The target is nicotinamide-nucleotide amidohydrolase PncC from Cloacibacillus.

Target sequence: MTGKLDVLAAGVIKNFRDRGLSLSLAESCTGGMISAALTGIPGASDIFWGSAVTYINSAKENILGVSPSTLEKHGAVSEECAREMAEGSRRIYGADIAMSVTGIAGPGGGSDEKPVGTVWFGFSSEKGTEAFCCRFDGGRDDIRRRTTERVLSCLIEKCAAAEGRGGVLK

Starting binder: HHEHEYEYTAEELARELRILLIVAVELMELAEKAEEEGDPEAQEEYEEFLEEAEEMIDELEERRNQ

Here is the predicted structure of the unmutated complex.
Amino acid sequence: MTGKLDVLAAGVIKNFRDRGLSLSLAESCTGGMISAALTGIPGASDIFWGSAVTYINSAKENILGVSPSTLEKHGAVSEECAREMAEGSRRIYGADIAMSVTGIAGPGGGSDEKPVGTVWFGFSSEKGTEAFCCRFDGGRDDIRRRTTERVLSCLIEKCAAAEGRGGVLK
Amino acid sequence: HHEHEYEYTAEELARELRILLIVAVELMELAEKAEEEGDPEAQEEYEEFLEEAEEMIDELEERRNQ
Repeated sequence: MTGKLDVLAAGVIKNFRDRGLSLSLAESCTGGMISAALTGIPGASDIFWGSAVTYINSAKENILGVSPSTLEKHGAVSEECAREMAEGSRRIYGADIAMSVTGIAGPGGGSDEKPVGTVWFGFSSEKGTEAFCCRFDGGRDDIRRRTTERVLSCLIEKCAAAEGRGGVLK
Repeated sequence: HHEHEYEYTAEELARELRILLIVAVELMELAEKAEEEGDPEAQEEYEEFLEEAEEMIDELEERRNQ
């Protein structure tokens, strides 16, 4: 599966280079895996500006500017937090696009409403901010890997769709 | 290599195939450029990534045709 991350990361770098776009990240449950996948590919510095690994709530507030009320009302694993993490990263790094992840990799920390494997993704660009949620099966390593794959795939899909050409592949 | 048994919805499978097809085209372009520029190490690396992408595409297409 490391081969899949390499394939996807190379795709992100080419897509962003071809379009003159820059990227930053905000990671939590992945602990830097997404950043590592990108930086493992030669030429990553052409498009990747950096990442904040904001593992605890105070880091999300202090580094990315996530609102304390968001964390109190909705928790770190939430649509609202994922949006604010992505916006914070984009602002701080000055990137064209930022993505964030915040989730429950397990084995503990889940609930009935937010079971282990729940991950929120934020996507921020000059056009605004979007968020979506996935629920991944498997253990901690599977959840972290699947989260990483989904960020890389989303970046490829979003950039291709913005050009209009990738969107016709459906 | 080991593929986990993941249950794909038709929509998820289509998304994965779409992404891999985009990347496969991009890898072919990178390998072609590396060859034209006389960089065989880069060419070989991109061709290895392309082979892996093609294997993943074949596996997902097989699942879709079930």

All structures and binding outcomes here are computer predictions, not measurements.

What does R18->E/E26->R do to the starting binder's first helix? It underperforms in silico and is dropped. Binder R18 forms a salt bridge with target E157, while E26 lies against target K14 and hydrogen-bonds to N15. The candidate has no reliable pose, but each charge reversal plausibly puts like charges together.

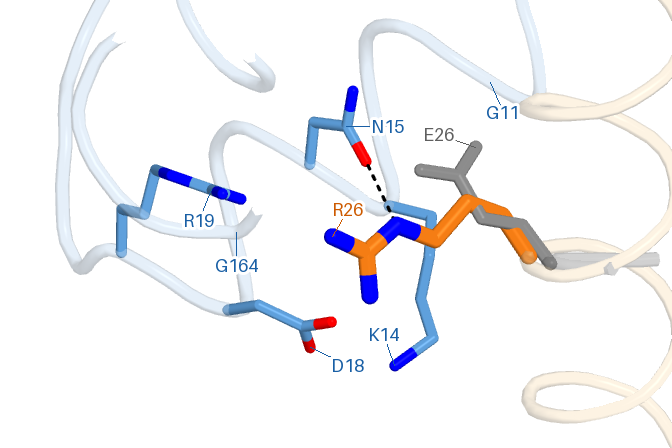
E26->R near target K14, N15 and D18, with the old side chain gray, the new one orange and target residues blue. Dashes in these pictures mark polar contacts in a single prediction; some don't hold up in repeat predictions, and the text doesn't count them.

How does F49->L, in the second helix, fare? It is predicted to improve binding and becomes the best design so far. F49 touches target D6, A10 and I41, whereas leucine touches D6 and V7. The pose shifts, adding contact between binder Y6 and target D137 and a salt bridge from binder R15 to target E157. The smaller side chain may let the binder settle differently.

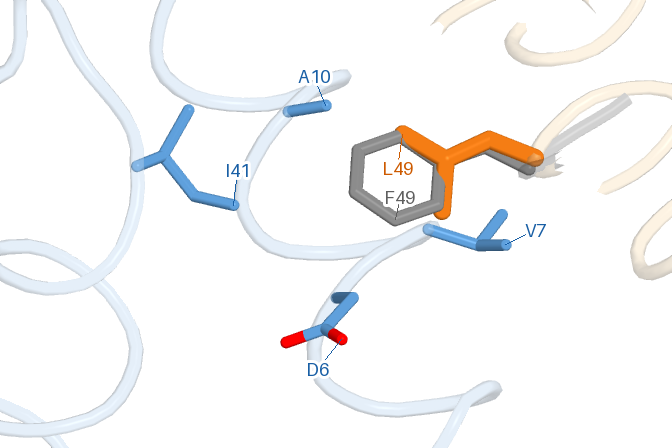
F49->L beside target D6, V7, A10 and I41.

What comes of E16->P/E52->R? The candidate is far inferior by the score and is set aside. Binder E16 pairs with target K4, and E52 grazes target G3 and V7. No dependable pose emerges. Proline may distort the first helix, and arginine brings positive charge toward target K4, but their effects cannot be separated.

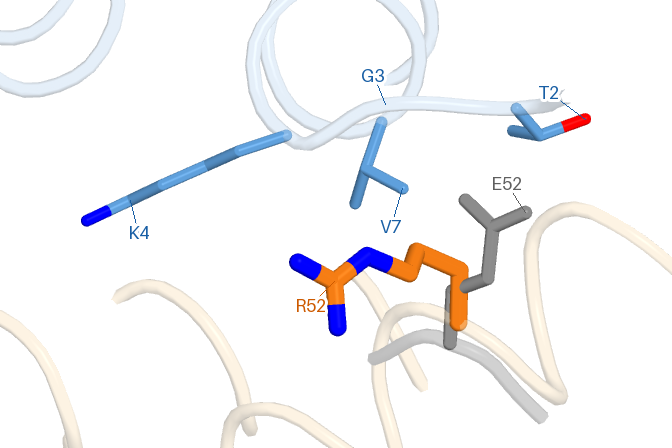
E52->R near target G3, K4 and V7.

How does the first helix take R15->K/L27->Q/E29->D? Predicted binding is severely impaired, so the edits are discarded. Binder R15 and E29 form salt bridges with target E157 and K14 respectively, and L27 brushes target V7 and A10. The new pose is uncertain. Although the charges are preserved, shorter reach or the loss of a nonpolar side chain could matter.

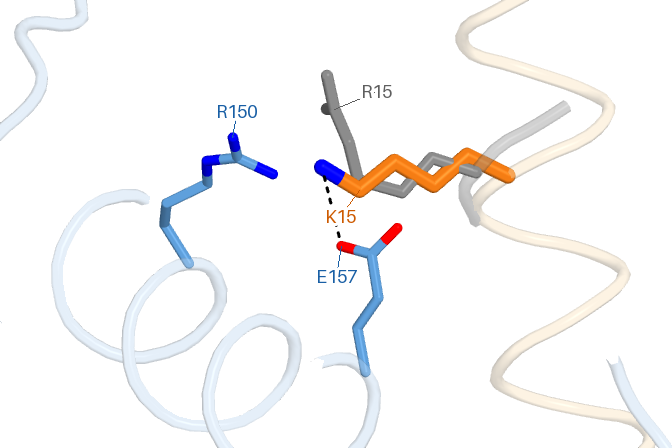
R15->K near target R150 and E157.

Does E5->S, near the binder's N-terminus, make a difference? The score is about level, and the edit is not kept. Serine removes a like-charge encounter with target D137, but the backbone hydrogen bond to target R146 goes too, as does binder R15's salt bridge. These changes may offset each other.

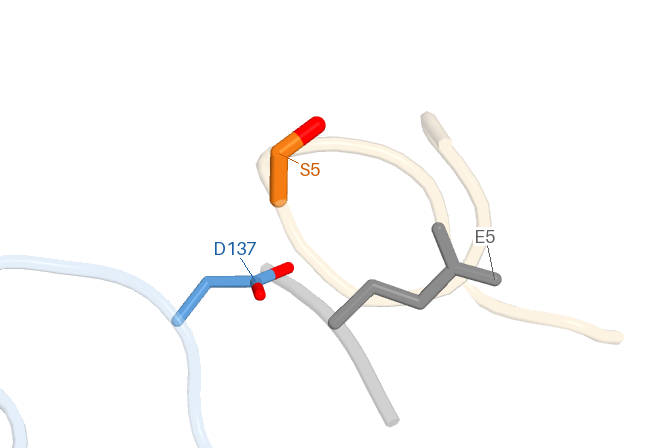
E5->S near target D137, with the old binder laid onto the new pose.

What happens with L21->E/E45->F, one edit in each helix? The candidate outperforms the best design so far by a wide margin in silico and replaces it. Binder position 21 has no stable contact before or after. E45 has none either, but F45 rests on target I41 and P42. Covering this nonpolar loop is the likely benefit, though the edits are not tested separately.

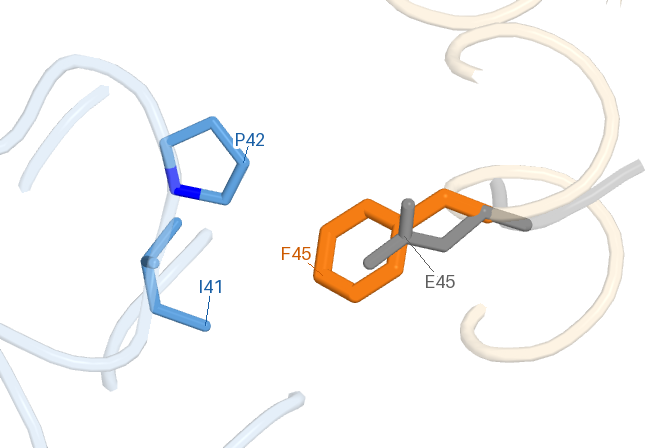
E45->F beside target I41 and P42.

What about E16->V on its own? It is predicted to impair binding sharply and is rejected. The salt bridge to target K4 disappears, valine finds no lasting partner, and binder Y6 loses contact with target R146. A short, branched side chain may suit neither this polar spot nor the helix.

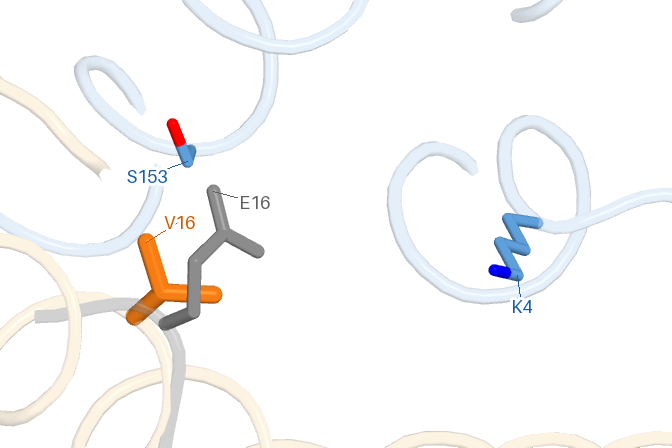
E16->V near target K4 and S153.

Where does R18->N/E26->D/L30->W lead? It is inferior by the score and goes no further. Binder D26 gains salt bridges with target K14 and R165, and W30 extends leucine's K14 contact to target A10 and I13. However, N18 gives up the bridge to target E157 and only skims G166. That loss or tryptophan's bulk may outweigh the added contacts.

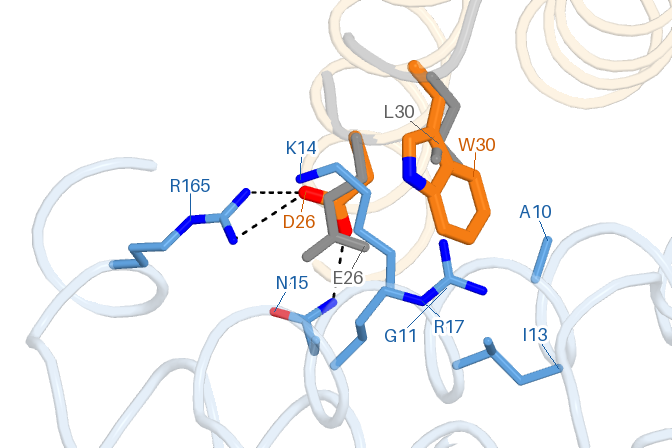
E26->D/L30->W among target A10, I13, K14, N15 and R165.

What is the effect of L20->Q/I22->G/F45->A? The candidate underperforms badly in silico and is abandoned. Binder L20 lightly touches target V7, I22 lightly touches the region around target I156, and F45 covers target I41 and P42. With no trustworthy pose, the cause is open, but every edit removes nonpolar surface and glycine can weaken a helix.

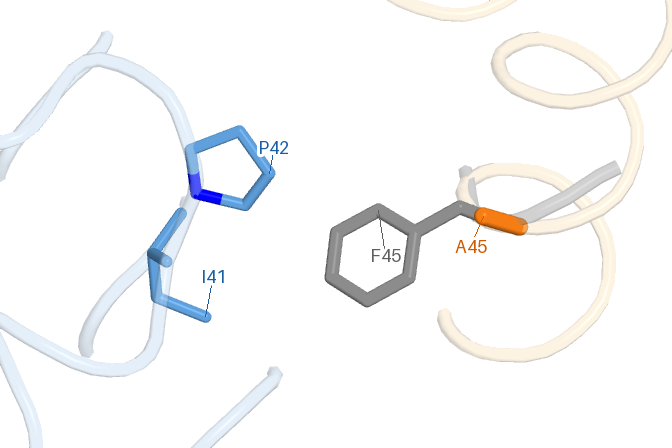
F45->A near target I41 and P42, with the variant laid onto the earlier design's pose.

How does E16->Q compare? Predicted binding is essentially unchanged, and glutamate stays. Glutamine makes only faint contact with target K4, so the salt bridge appears dispensable. Set beside valine, this suggests that a long, polar, helix-friendly side chain matters more here than charge.

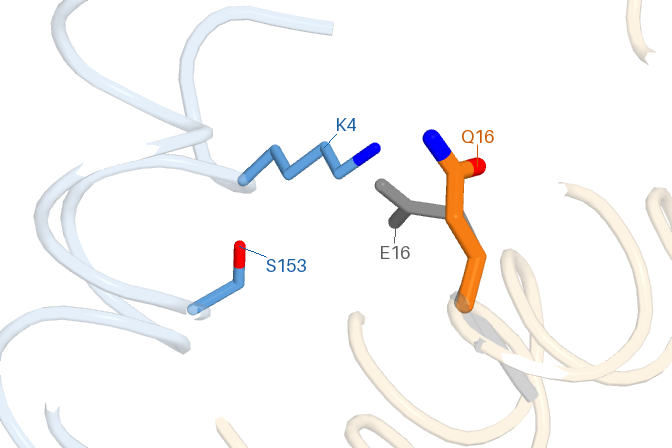
E16->Q near target K4 and S153.

What follows from Y6->F/Y8->D/F45->Y? It roughly ties in silico and is not adopted. Binder position 6 loses its contacts with target F136, D137 and R146, and position 8 its slight touch on target K4. Y45 holds target P42 but not I41, while binder E29 stops resting against target K14. The N-terminal contacts seem expendable, and either aromatic ring may serve at 45.

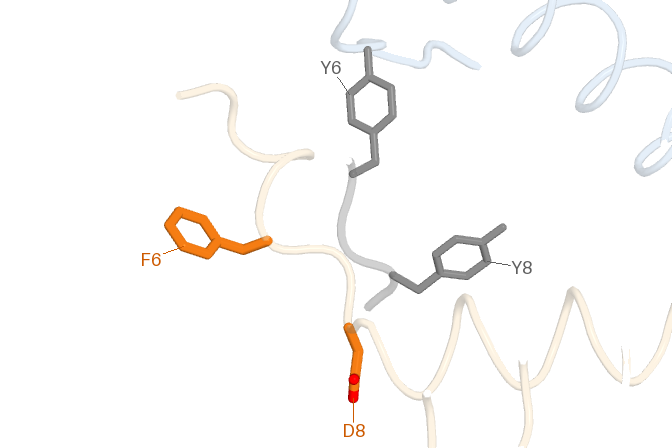
Y6->F/Y8->D, with the old binder laid onto the new pose and no target residue close enough to draw.

What does H4->D/K33->E/Y46->F bring? It is superior by the score and takes over as the best design so far. Binder position 4 remains without a steady partner, while E33, unlike the lysine, pairs with target R17. Y46 only grazes target P42, but F46 sits against both I41 and P42, and binder A42 also reaches P42. Fuller coverage of the loop and better charge matching could both contribute.

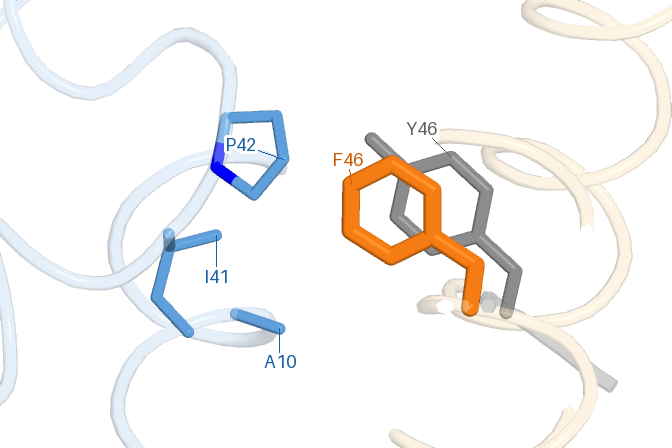
Y46->F beside target A10, I41 and P42.

How does E26->G/L30->R/L49->W turn out? It is predicted to impair binding greatly and is dropped. Binder G26 loses the hydrogen bond to target N15 and scarcely meets K14. R30 gives up target A10 and sits near the like-charged R17, while W49 moves from target D6 and V7 to A10 and I41. Binder R15 and E33 lose their salt bridges. Helix flexibility, repulsion and bulk are all possible causes.

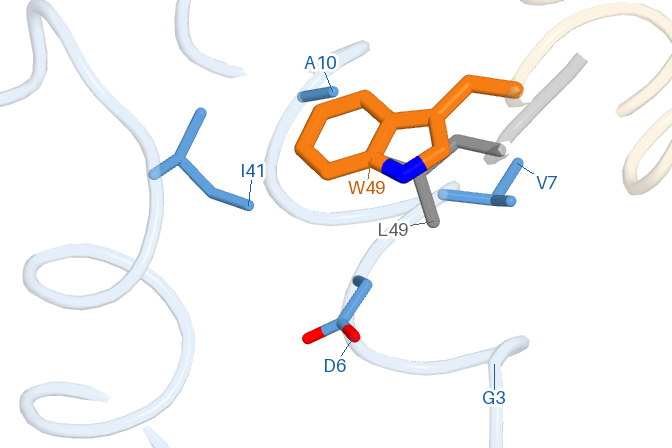
L49->W near target D6, V7, A10 and I41.

What is the result of V23->A/E26->A, midway along the first helix? The candidate outperforms the best design so far in silico and is carried forward. Binder position 23 keeps target V7 but loses G11, and position 26 keeps target K14 but loses the N15 hydrogen bond. Binder I22 now packs against target I156, and L27 against V7 and A10, though binder A42 leaves target P42. Small, helix-favoring alanines may let their neighbors fit more closely.

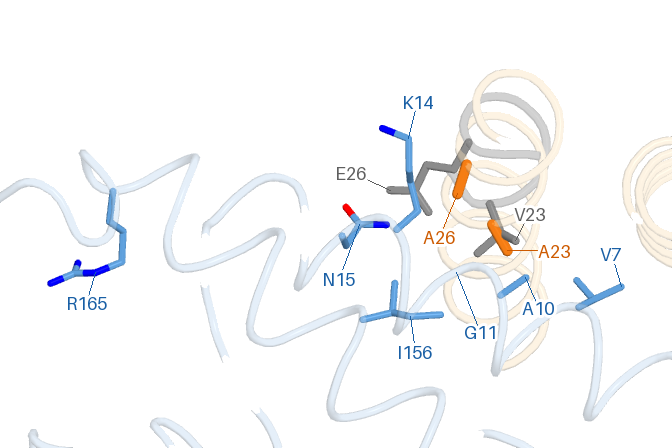
V23->A/E26->A facing target V7, G11, K14 and N15.

Does E5->F/T9->S change the picture? The score hardly moves, so neither edit is retained. Binder F5 just brushes target K4, where glutamate has no regular contact, and position 9 has none either way. Both appear peripheral.

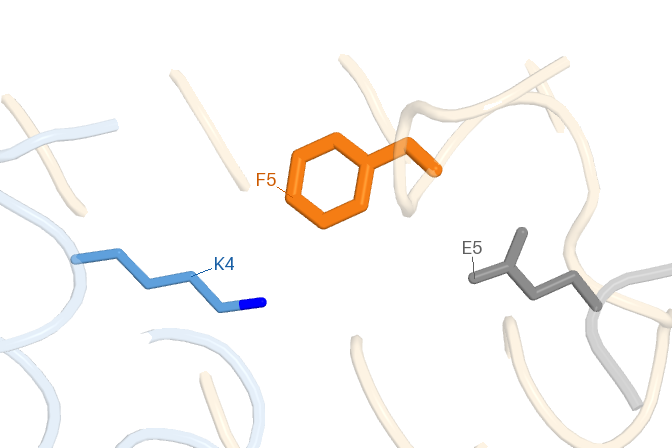
E5->F near target K4, with the old binder laid onto the new pose.

And E35->R/N65->D, one in each helix? Predicted binding stays about the same, and the edits are left out. Neither binder position steadily touches the target before or after, which probably explains why their charges matter little.

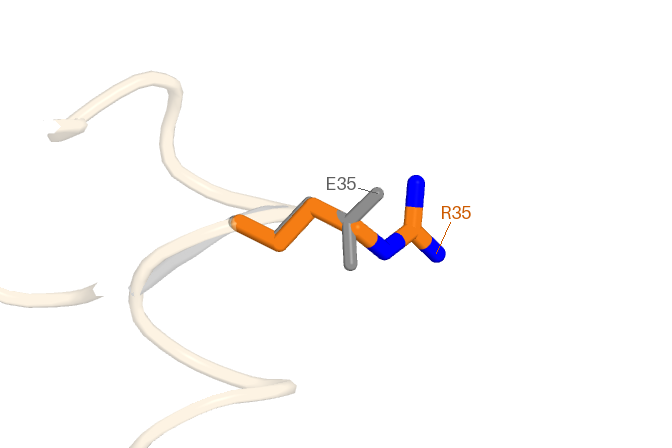
E35->R, with no target residue close enough to draw.

What does H1->T/E33->A do? It performs comparably in silico and is not taken up. The binder's first residue loses a marginal contact with target C133, and A33 loses the salt bridges to target K14 and R17. Those bridges thus seem optional, hinting that F46 mattered more in the earlier gain, although no candidate isolates it.

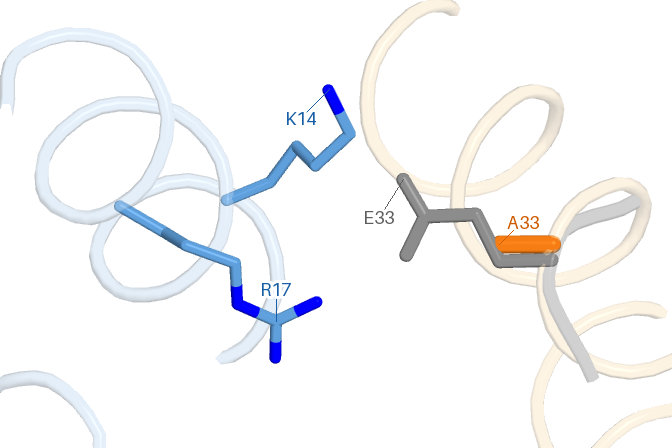
E33->A near target K14 and R17.

How does R15->Q/F46->N/L49->E come out? It is markedly inferior by the score and is discarded. Binder Q15 has a hydrogen bond to target E157 in place of the salt bridge, and binder I19 loses contact with E157. N46 lets go of target I41 and P42, and E49 puts negative charge beside target D6. Uncovering the loop and adding repulsion are both plausible costs.

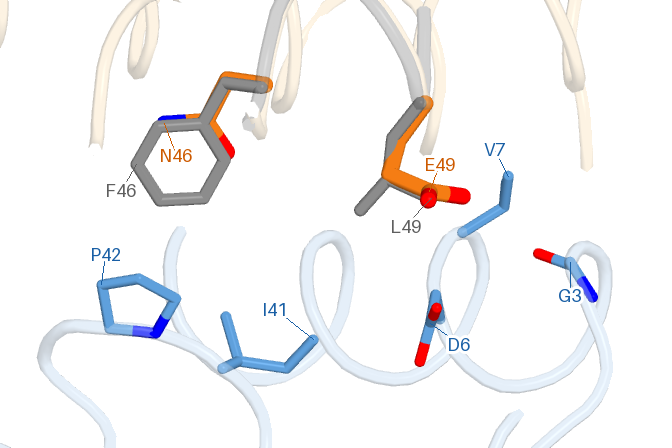
F46->N/L49->E near target D6, V7, I41 and P42.

What happens with A14->E/L49->A? The prediction is little changed, and the edits are not kept. Binder position 14 makes no consistent contact either way. A49 loses target D6 and retains only a light touch on V7, but binder F45 picks up D6 and binder A42 regains target P42. Neighbors may compensate for a small residue at 49.

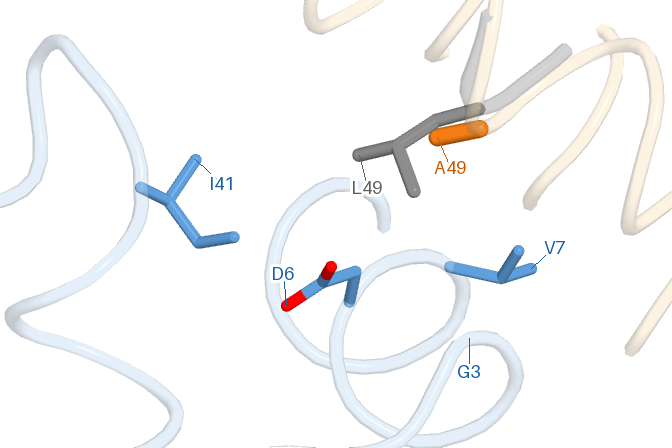
L49->A near target D6, V7 and I41.

The best design overall carries H4->D/L21->E/V23->A/E26->A/K33->E/E45->F/Y46->F/F49->L. It is far superior to the start by the score, and its interface is predicted with confidence.

Final binder: HHEDEYEYTAEELARELRILEIAAVALMELAEEAEEEGDPEAQEFFEELLEEAEEMIDELEERRNQ

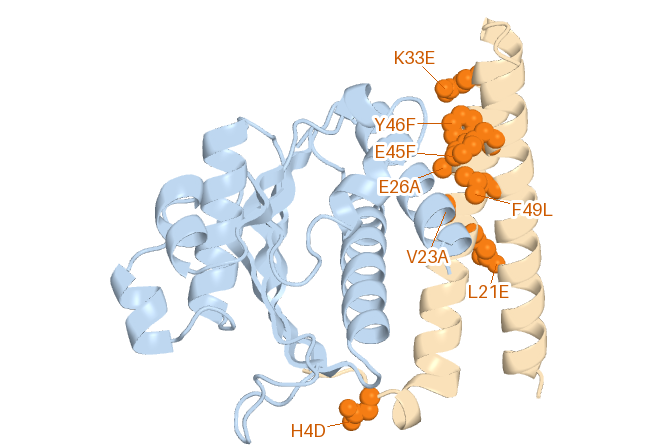
The final complex, with the target pale blue, the binder pale orange and side chains that differ from the start as orange spheres.

What does this target want from a binder? The predictions favor nonpolar coverage of two areas. Aromatic rings at binder positions 45 and 46 cover the target's I41 and P42 loop. On the target's helices, binder I19 and I22 meet I156, while L27, L30, L49, A53 and M56 line the stretch around V7 and A10. Alanine suits binder positions 23 and 26, and leucine or alanine suits 49, where leucine is favored over phenylalanine.

Around this core, the favored design pairs binder R15 with target E157, keeps R18, and faces target K4, K14 and R17 with binder E16, E29 and E33. Charge seems optional at 16 and 33, provided 16 stays long and polar. The predictions argue against valine at 16. Less certainly, since these come from combined edits, they disfavor proline or glycine within the first helix, loss of the rings at 45 and 46, tryptophan at 30 or 49, and like charges facing target D6, K14, R17 or E157.